The target was a BON domain-containing protein from an unclassified Methylobacterium, possibly a single domain of it.

Target sequence: MPDTLGSRMDALSERRPSAYRVLLLAKTGAVIGMVRISVQDDDEAIERAKAMVDGHAVELWDGLRFIELFRPVD

Starting antibody Fv, with its heavy chain (HC) and light chain (LC) each numbered sequentially: VH: QVQLQQSGAELMKPGASVKISCKSTGYSLKNNGMEWIKQRPGHGLEWIGEIFPYFGVINYNEKFKGKATFTADTSSNTAYMQLSSLTFEDSAVYYCARPGLLEFSFLIAYWGQGTSVTVSS VL: DIVMTQSPSSLSASLGGRVTITCKASQDIGRLLGWYQHRPGKGPRLLIHYASSLQPGIPSRFSGGGSGRDYSFNISNLEPEDIATYYCLQDFSTDTFGGGTKLEIK

The two are predicted to dock like this:
Amino acid sequence: MPDTLGSRMDALSERRPSAYRVLLLAKTGAVIGMVRISVQDDDEAIERAKAMVDGHAVELWDGLRFIELFRPVD
Amino acid sequence: QVQLQQSGAELMKPGASVKISCKSTGYSLKNNGMEWIKQRPGHGLEWIGEIFPYFGVINYNEKFKGKATFTADTSSNTAYMQLSSLTFEDSAVYYCARPGLLEFSFLIAYWGQGTSVTVSS
Amino acid sequence: DIVMTQSPSSLSASLGGRVTITCKASQDIGRLLGWYQHRPGKGPRLLIHYASSLQPGIPSRFSGGGSGRDYSFNISNLEPEDIATYYCLQDFSTDTFGGGTKLEIK
């Protein structure tokens, strides 16, 4: 029987939690709102942020790490 | 100027429900979010959760799931929190609040004046 | 959830003195931490964001620092209006407040 308690603790201690945020932008470029999203990685965060574009551009961040700006299609 | 005006103090009996309002001026609630904070006497500040009407998102602190319910009336720029099945532990000052969005900080920067809820027999 | 351990829970200092308050996070929060002042009869006030950045209009006698899991907050030249409870708040994920530090001036 494997003893995974020590391994489980090590695996958990190696993970950095994400701080993904999506910022809602006015047409002027001003930030007018935000939402926290709970996703596992950048690829999932990008998919979620793209789905949130609805007339306003959005910015995707992980903490202070800028990831991408998504603009509505004209 | 951003202002958050909360409803007045409430004296409640155990088992009842109460609904606290928070009217926003200076910003549109439709496009923004609102957060709710509890301060129990002799205790610190506890985050209850948040509502983001534009995104259709509500996030609750796990401790308050089933206790707190958030709604918003974007036409009147007013957010609401309902507390159900009140107990003595729900006696606290409750704040609505929103982030300042300063230098990409999402920390709460605007606070309502607080609504005192007292639960007694 | 991220746990914020704030120390001390209370402290007493003299006018013109200096105090230090610390917060330790249960994991790296990337300096996504603020410090709040909560004076009796008033709503909380944000003093510092991003661990060390002073909010507009806040006196420079307030300061903060740290990174990773370990953060500090300092008040120098203590004044009577500094009587308050001070809180750290992380917003790396959901919001979690520290337990607070009640400051008295003797």

All structures and binding effects described here came from computation, not from measurement.

The first candidate combined HC F52P with LC L32P and was predicted to bind worse than the starting design. HC F52, in CDR-H2, had rested against the target's strand residues M34 and V35, while LC L32, in CDR-L1, had only grazed A19, G63 and L64. The mutant could not be placed on the target with confidence, so there were no new contacts to read. Proline restricts the backbone and has no amide hydrogen to donate, so either mutation might have distorted its loop. The starting design remained the incumbent.

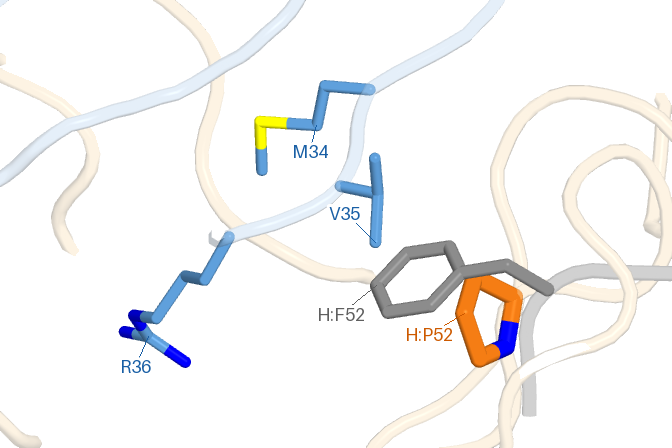
HC F52P near target M34, V35 and R36, with the old side chain in gray, the new one in orange and the target's residues in blue. Only one of the repeated predictions is pictured each time, with dashes for its possible hydrogen bonds; the discussion ignores those that don't recur across predictions.

With HC E103R, in CDR-H3, predicted affinity rose. The glutamate had made no lasting contact, whereas the arginine lay against target L23 and V31 and formed a salt bridge with E59. Elsewhere, HC Y54 lost its contact with target H56, and LC F92 drew away from P17 and S18. The charge reversal could have helped in two ways, by adding favorable contacts or by removing an acid from the neighborhood of the acidic E59. This candidate became the incumbent.

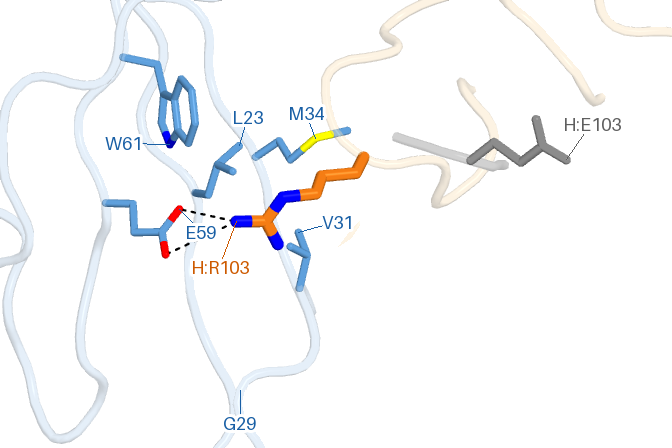
HC E103R, with the old binder laid onto the new pose, among target L23, G29, V31, M34, E59 and W61.

HC R103V left the prediction essentially unchanged. The short valine kept neither the packing on target L23 and V31 nor the salt bridge to E59, and it found no steady partner of its own. That these could go at no clear cost suggested that the earlier gain owed more to removing the glutamate than to the arginine's contacts. The incumbent kept its arginine.

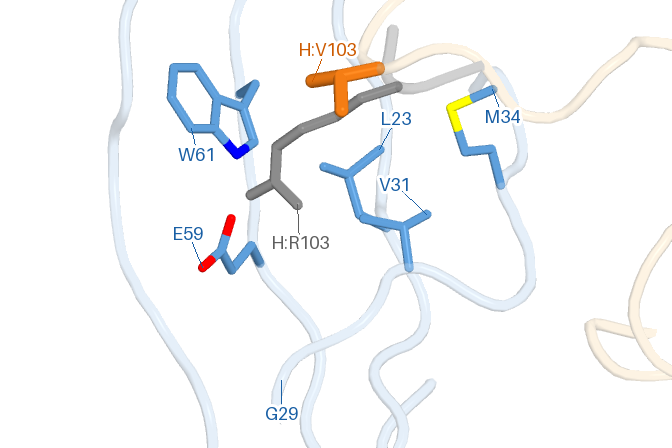
HC R103V beside target L23, G29, V31, M34, E59 and W61.

The next candidate, HC R103T, came out level with the incumbent in the prediction. Threonine also gave up the arginine's contacts without replacing them, and HC F55 slipped off target M34. Threonine resembles valine in shape but carries a hydroxyl, so the position appeared to accept a small uncharged residue whether polar or not. The mutation was not carried forward.

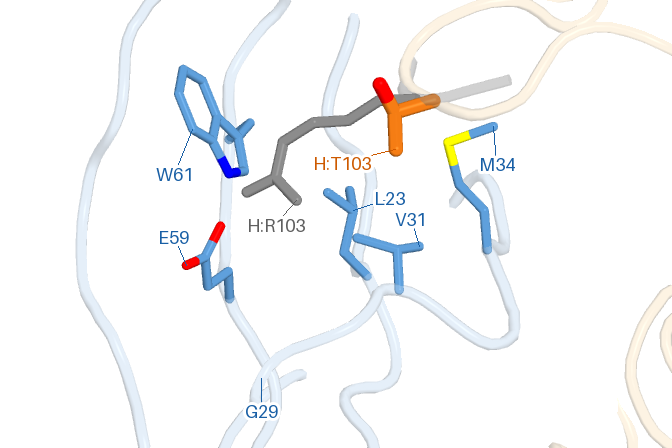
HC R103T beside target L23, G29, V31, M34, E59 and W61.

For HC L102P together with HC R103E, the predicted effect was negative. The proline touched target V31, where the leucine had had no steady partner, but the restored glutamate lost everything the arginine had held. HC N31 picked up target L24 and HC Y54 regained H56, while HC F55 left M34. The result fitted the idea that an acid is unwelcome near target E59, although a proline in CDR-H3 could have carried its own cost. The incumbent stayed.

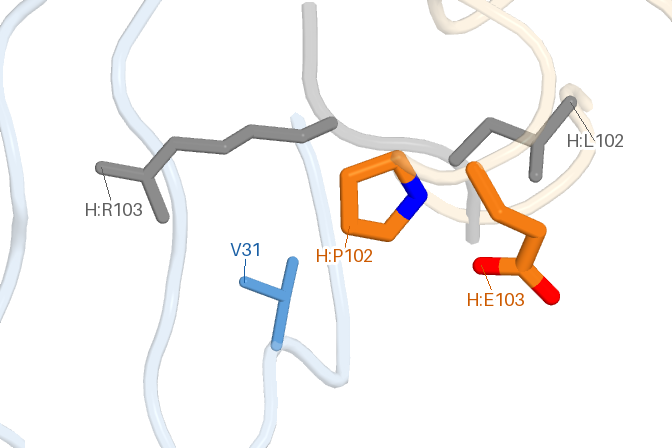
HC R103E and HC L102P near target V31, with the old binder laid onto the new pose.

When HC N31Y was paired with HC F52N, the modelled interface improved. In CDR-H1, the asparagine had only brushed target I32 and G33, whereas the larger tyrosine packed against L24, I32 and H56. At HC position 52, asparagine kept the contact with target V35 and replaced the phenylalanine's packing on M34 with a hydrogen bond to its backbone. HC N32 also engaged target G33 and the M34 backbone, and HC F55 traded M34 for V58.

An exposed strand can offer both nonpolar side chains and free backbone groups, so an aromatic ring and a small amide plausibly served complementary roles. Neither mutation was tested alone, and both passed into the new incumbent.

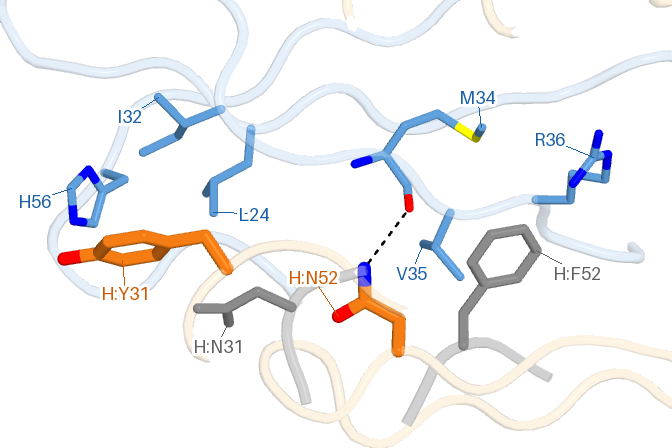
HC N31Y and HC F52N against target L24, I32, M34, V35, R36 and H56.

HC N32V came out ahead in the prediction. The asparagine had packed on target G33 and hydrogen-bonded to the M34 backbone, yet the valine made only glancing contact with I32, G33 and M34, and HC Y31 lost H56 as well. The contacts did not explain the gain. A branched nonpolar residue may have supported the shape of CDR-H1 or been cheaper to bury, but that was conjecture. This candidate took over as the incumbent.

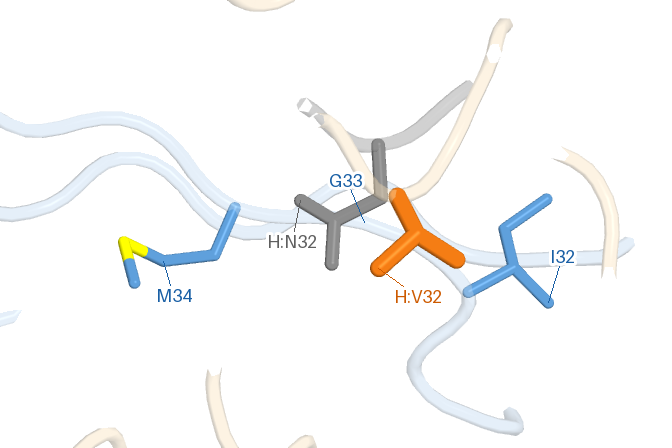
HC N32V next to target I32, G33 and M34.

LC S93M, in CDR-L3, had no clear predicted effect. The serine had taken part in a backbone hydrogen bond with target R36, while the methionine merely skimmed S18, R21 and R36. LC L32 also lost contact with target G63. In this setting the longer side chain seemed to be tolerated without finding a snug site, and the incumbent was retained.

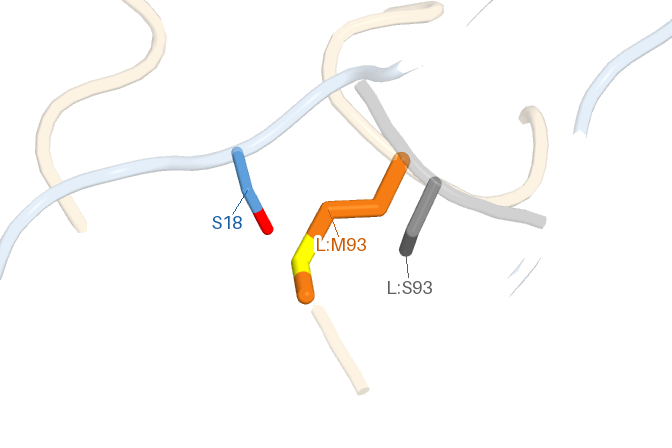
LC S93M near target S18.

Predicted affinity also held steady with LC Y50T, in CDR-L2. The tyrosine had leaned on L64 in a target loop, and the smaller threonine made no lasting contact. This patch of packing therefore appeared to contribute little. The tyrosine stayed in the incumbent.

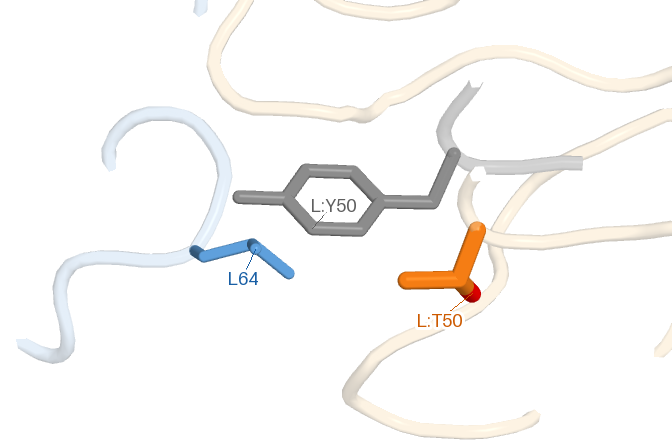
LC Y50T near target L64.

A candidate carrying HC F104Q, LC S93M and LC T94P was predicted to bind better. In place of the serine's backbone hydrogen bond with target R36, LC M93 now formed a backbone-to-backbone hydrogen bond with S18 and packed on R36 and S38. LC position 94 had no steady target contact before or after. HC F104 had been resting on target L64, which the glutamine scarcely reached. Elsewhere, HC F106 gained target W61 and the framework residue LC I2 gained P17, while LC D91 lost a backbone hydrogen bond with R21.

Since LC S93M alone had been neutral, the gain apparently needed at least one of its companions. The proline may have held CDR-L3 in a shape that seated the methionine, though the glutamine's share could not be separated. All three mutations entered the incumbent.

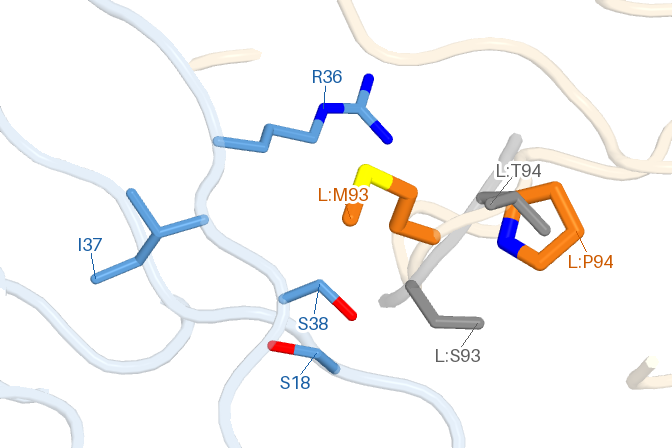
LC S93M and LC T94P by target S18, R36, I37 and S38, with the old binder laid onto the new pose.

With HC Y54D, HC R103K and LC M93R, predicted affinity fell sharply. HC Y54 had packed on target L24 and H56 and hydrogen-bonded to the backbone of D54, and the aspartate kept none of this. LC R93 touched target P17 but lost the methionine's hold on S18, R36 and S38. The lysine preserved the salt bridge to target E59 and the packing on V31, exchanging G29 and W61 for L23. In CDR-H2, HC N52 also lost its bond to the target M34 backbone, and HC F55 left V22 and V58.

The conservative lysine was the least likely cause. More plausibly, the cost came from replacing an aromatic ring with an acid near target D54, from bringing an arginine near target R36, or from both. The incumbent was kept.

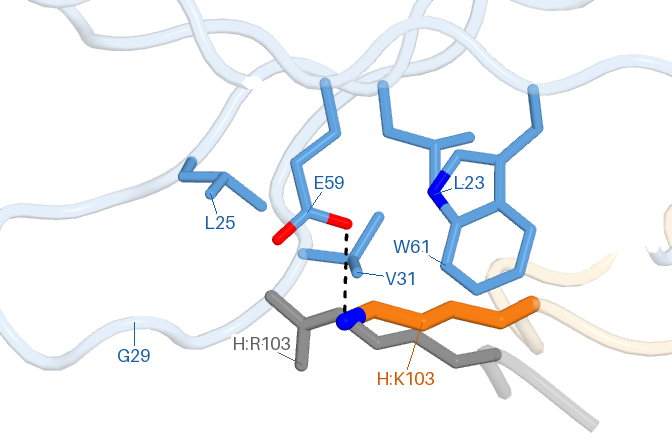
HC R103K among target L23, L25, G29, V31, E59 and W61.

The combination of HC Y54S, HC F55L and LC Q27L came out far behind in the prediction. The serine retained only a faint touch on target L24. HC F55 had spanned target V22, L24, V35, M52 and V58, a nonpolar patch formed by strands and a helix, and the leucine added M34 but no longer reached V22 or V58. LC L27 packed on target P17 more firmly than the glutamine had, while HC F106 lost W61 and LC M93 lost its bond to S18.

Both large declines thus involved replacing HC Y54, which pointed to that tyrosine as important, although it was never mutated alone. None of these mutations was adopted.

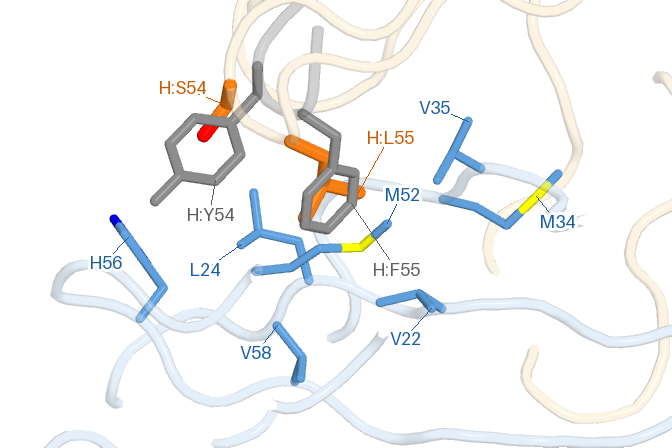
HC F55L and HC Y54S against target V22, L24, M34, V35, M52, H56 and V58.

The modelled interface deteriorated with HC F55V, HC R103M and LC F92L. Of the phenylalanine's patch, HC V55 held only target V35 and M52. The methionine kept target W61 but gave up G29, V31 and the E59 salt bridge, and LC L92 kept P17 and A19 but not S18. Because HC position 103 had already tolerated uncharged residues, the reduced cover of the nonpolar patch seemed the likelier cause. The incumbent stood.

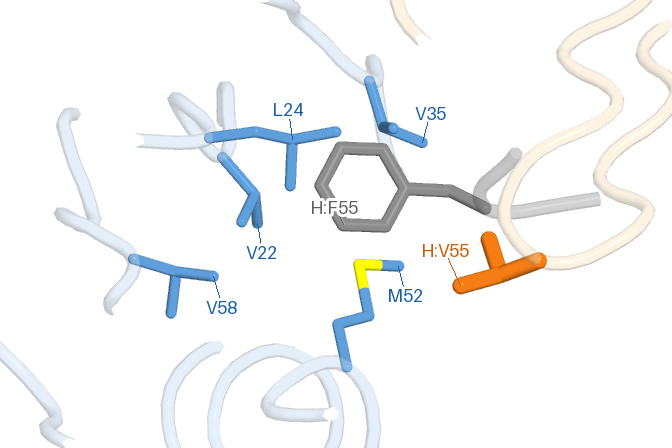
HC F55V facing target V22, L24, V35, M52 and V58.

HC Y31N, HC R103K and LC D95Y together had a negative predicted effect. The asparagine still touched target L24 and I32, as the tyrosine had, and the lysine again paired with E59. The larger disturbance was at target R36. LC Y95 packed against it but could not replace the aspartate's salt bridge, and the bridges from HC E35 and HC E50 disappeared too. A bulky neutral ring had probably disrupted the acidic cluster around that arginine, although the other mutations could have contributed. The incumbent was unchanged.

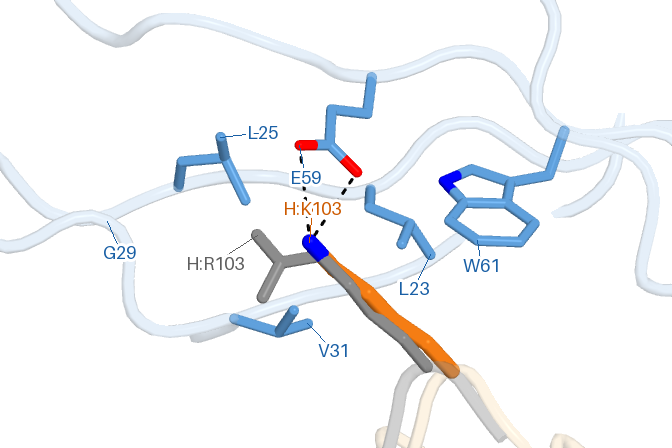
HC R103K alongside target L23, L25, G29, V31, E59 and W61.

A candidate with HC F55H and HC R103L was predicted to bind worse. The histidine kept only target M52 from the phenylalanine's patch, and the leucine kept only W61 from the arginine's partners. Next door, HC Y54 shifted toward target V35, losing H56 and its bond to the D54 backbone. Histidine is aromatic but smaller and more polar than phenylalanine, so a ring alone seemed insufficient for this nonpolar surface. Neither mutation was retained.

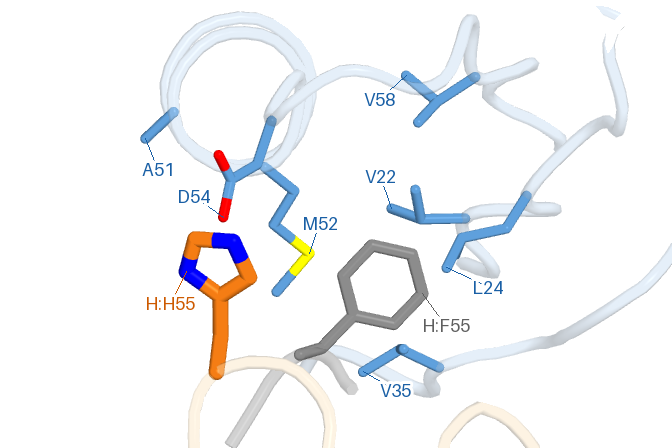
HC F55H facing target V22, L24, V35, A51, M52, D54 and V58.

HC R103G with LC F92L finished about even with the incumbent in the prediction. Glycine lost all of the arginine's contacts, and the leucine again held target P17 and A19 without S18. LC D28 and LC L32 picked up target R16, while other contacts with G33, P17 and L64 lapsed. Unless the two effects cancelled, neither original side chain was essential, which strengthened the suspicion that the earlier declines with HC F55V and HC F55H arose at position 55. The incumbent remained in place.

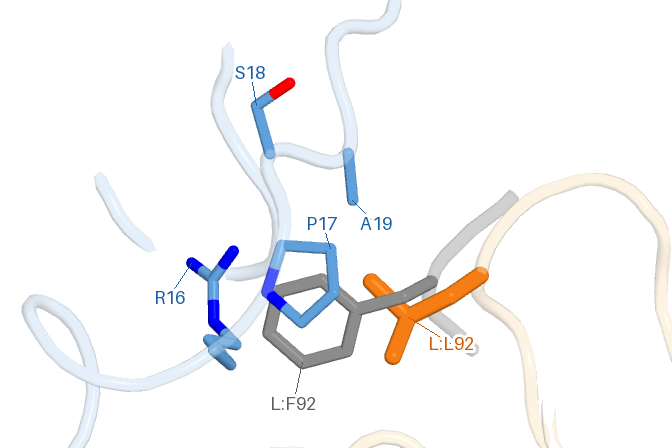
LC F92L beside target R16, P17, S18 and A19.

The best design overall carried HC N31Y, N32V, F52N, E103R and F104Q, with LC S93M and T94P. It was predicted to bind far better than the starting design, and its interface was modelled with confidence.

Final sequence: VH: QVQLQQSGAELMKPGASVKISCKSTGYSLKYVGMEWIKQRPGHGLEWIGEINPYFGVINYNEKFKGKATFTADTSSNTAYMQLSSLTFEDSAVYYCARPGLLRQSFLIAYWGQGTSVTVSS VL: DIVMTQSPSSLSASLGGRVTITCKASQDIGRLLGWYQHRPGKGPRLLIHYASSLQPGIPSRFSGGGSGRDYSFNISNLEPEDIATYYCLQDFMPDTFGGGTKLEIK

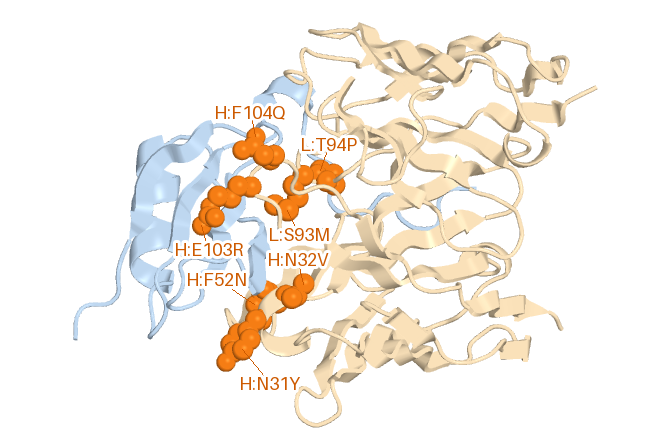
The whole final complex, with the target in pale blue, the binder in pale orange and the side chains that differ from the start as orange spheres.

For this target, the predictions favored large aromatic side chains in CDR-H2: HC F55 over the nonpolar patch of target V22, L24, V35, M52 and V58, and HC Y54 against L24, H56 and the D54 backbone. They also favored acids around target R36, supplied by HC E35, HC E50, LC D91 and LC D95, with LC D91 also pairing with R21. Along the target strand from I32 to V35, the preferred arrangement was a tyrosine at HC 31, a valine at HC 32 and a small amide at HC 52 to bond with the backbone. HC F106 covered target R21, L23, M34 and W61, and LC M93 fitted against S18, R36 and S38 when accompanied by LC P94 and HC Q104.

HC 103 accepted arginine or small neutral residues, and aromatic rings appeared optional at LC 50 and LC 92. The predictions argued against an acid at HC 103 near target E59. On the evidence of combined mutations, they also disfavored smaller or more polar residues at HC 54 and 55, a bulky neutral residue at LC 95, and prolines placed together at HC 52 and LC 32.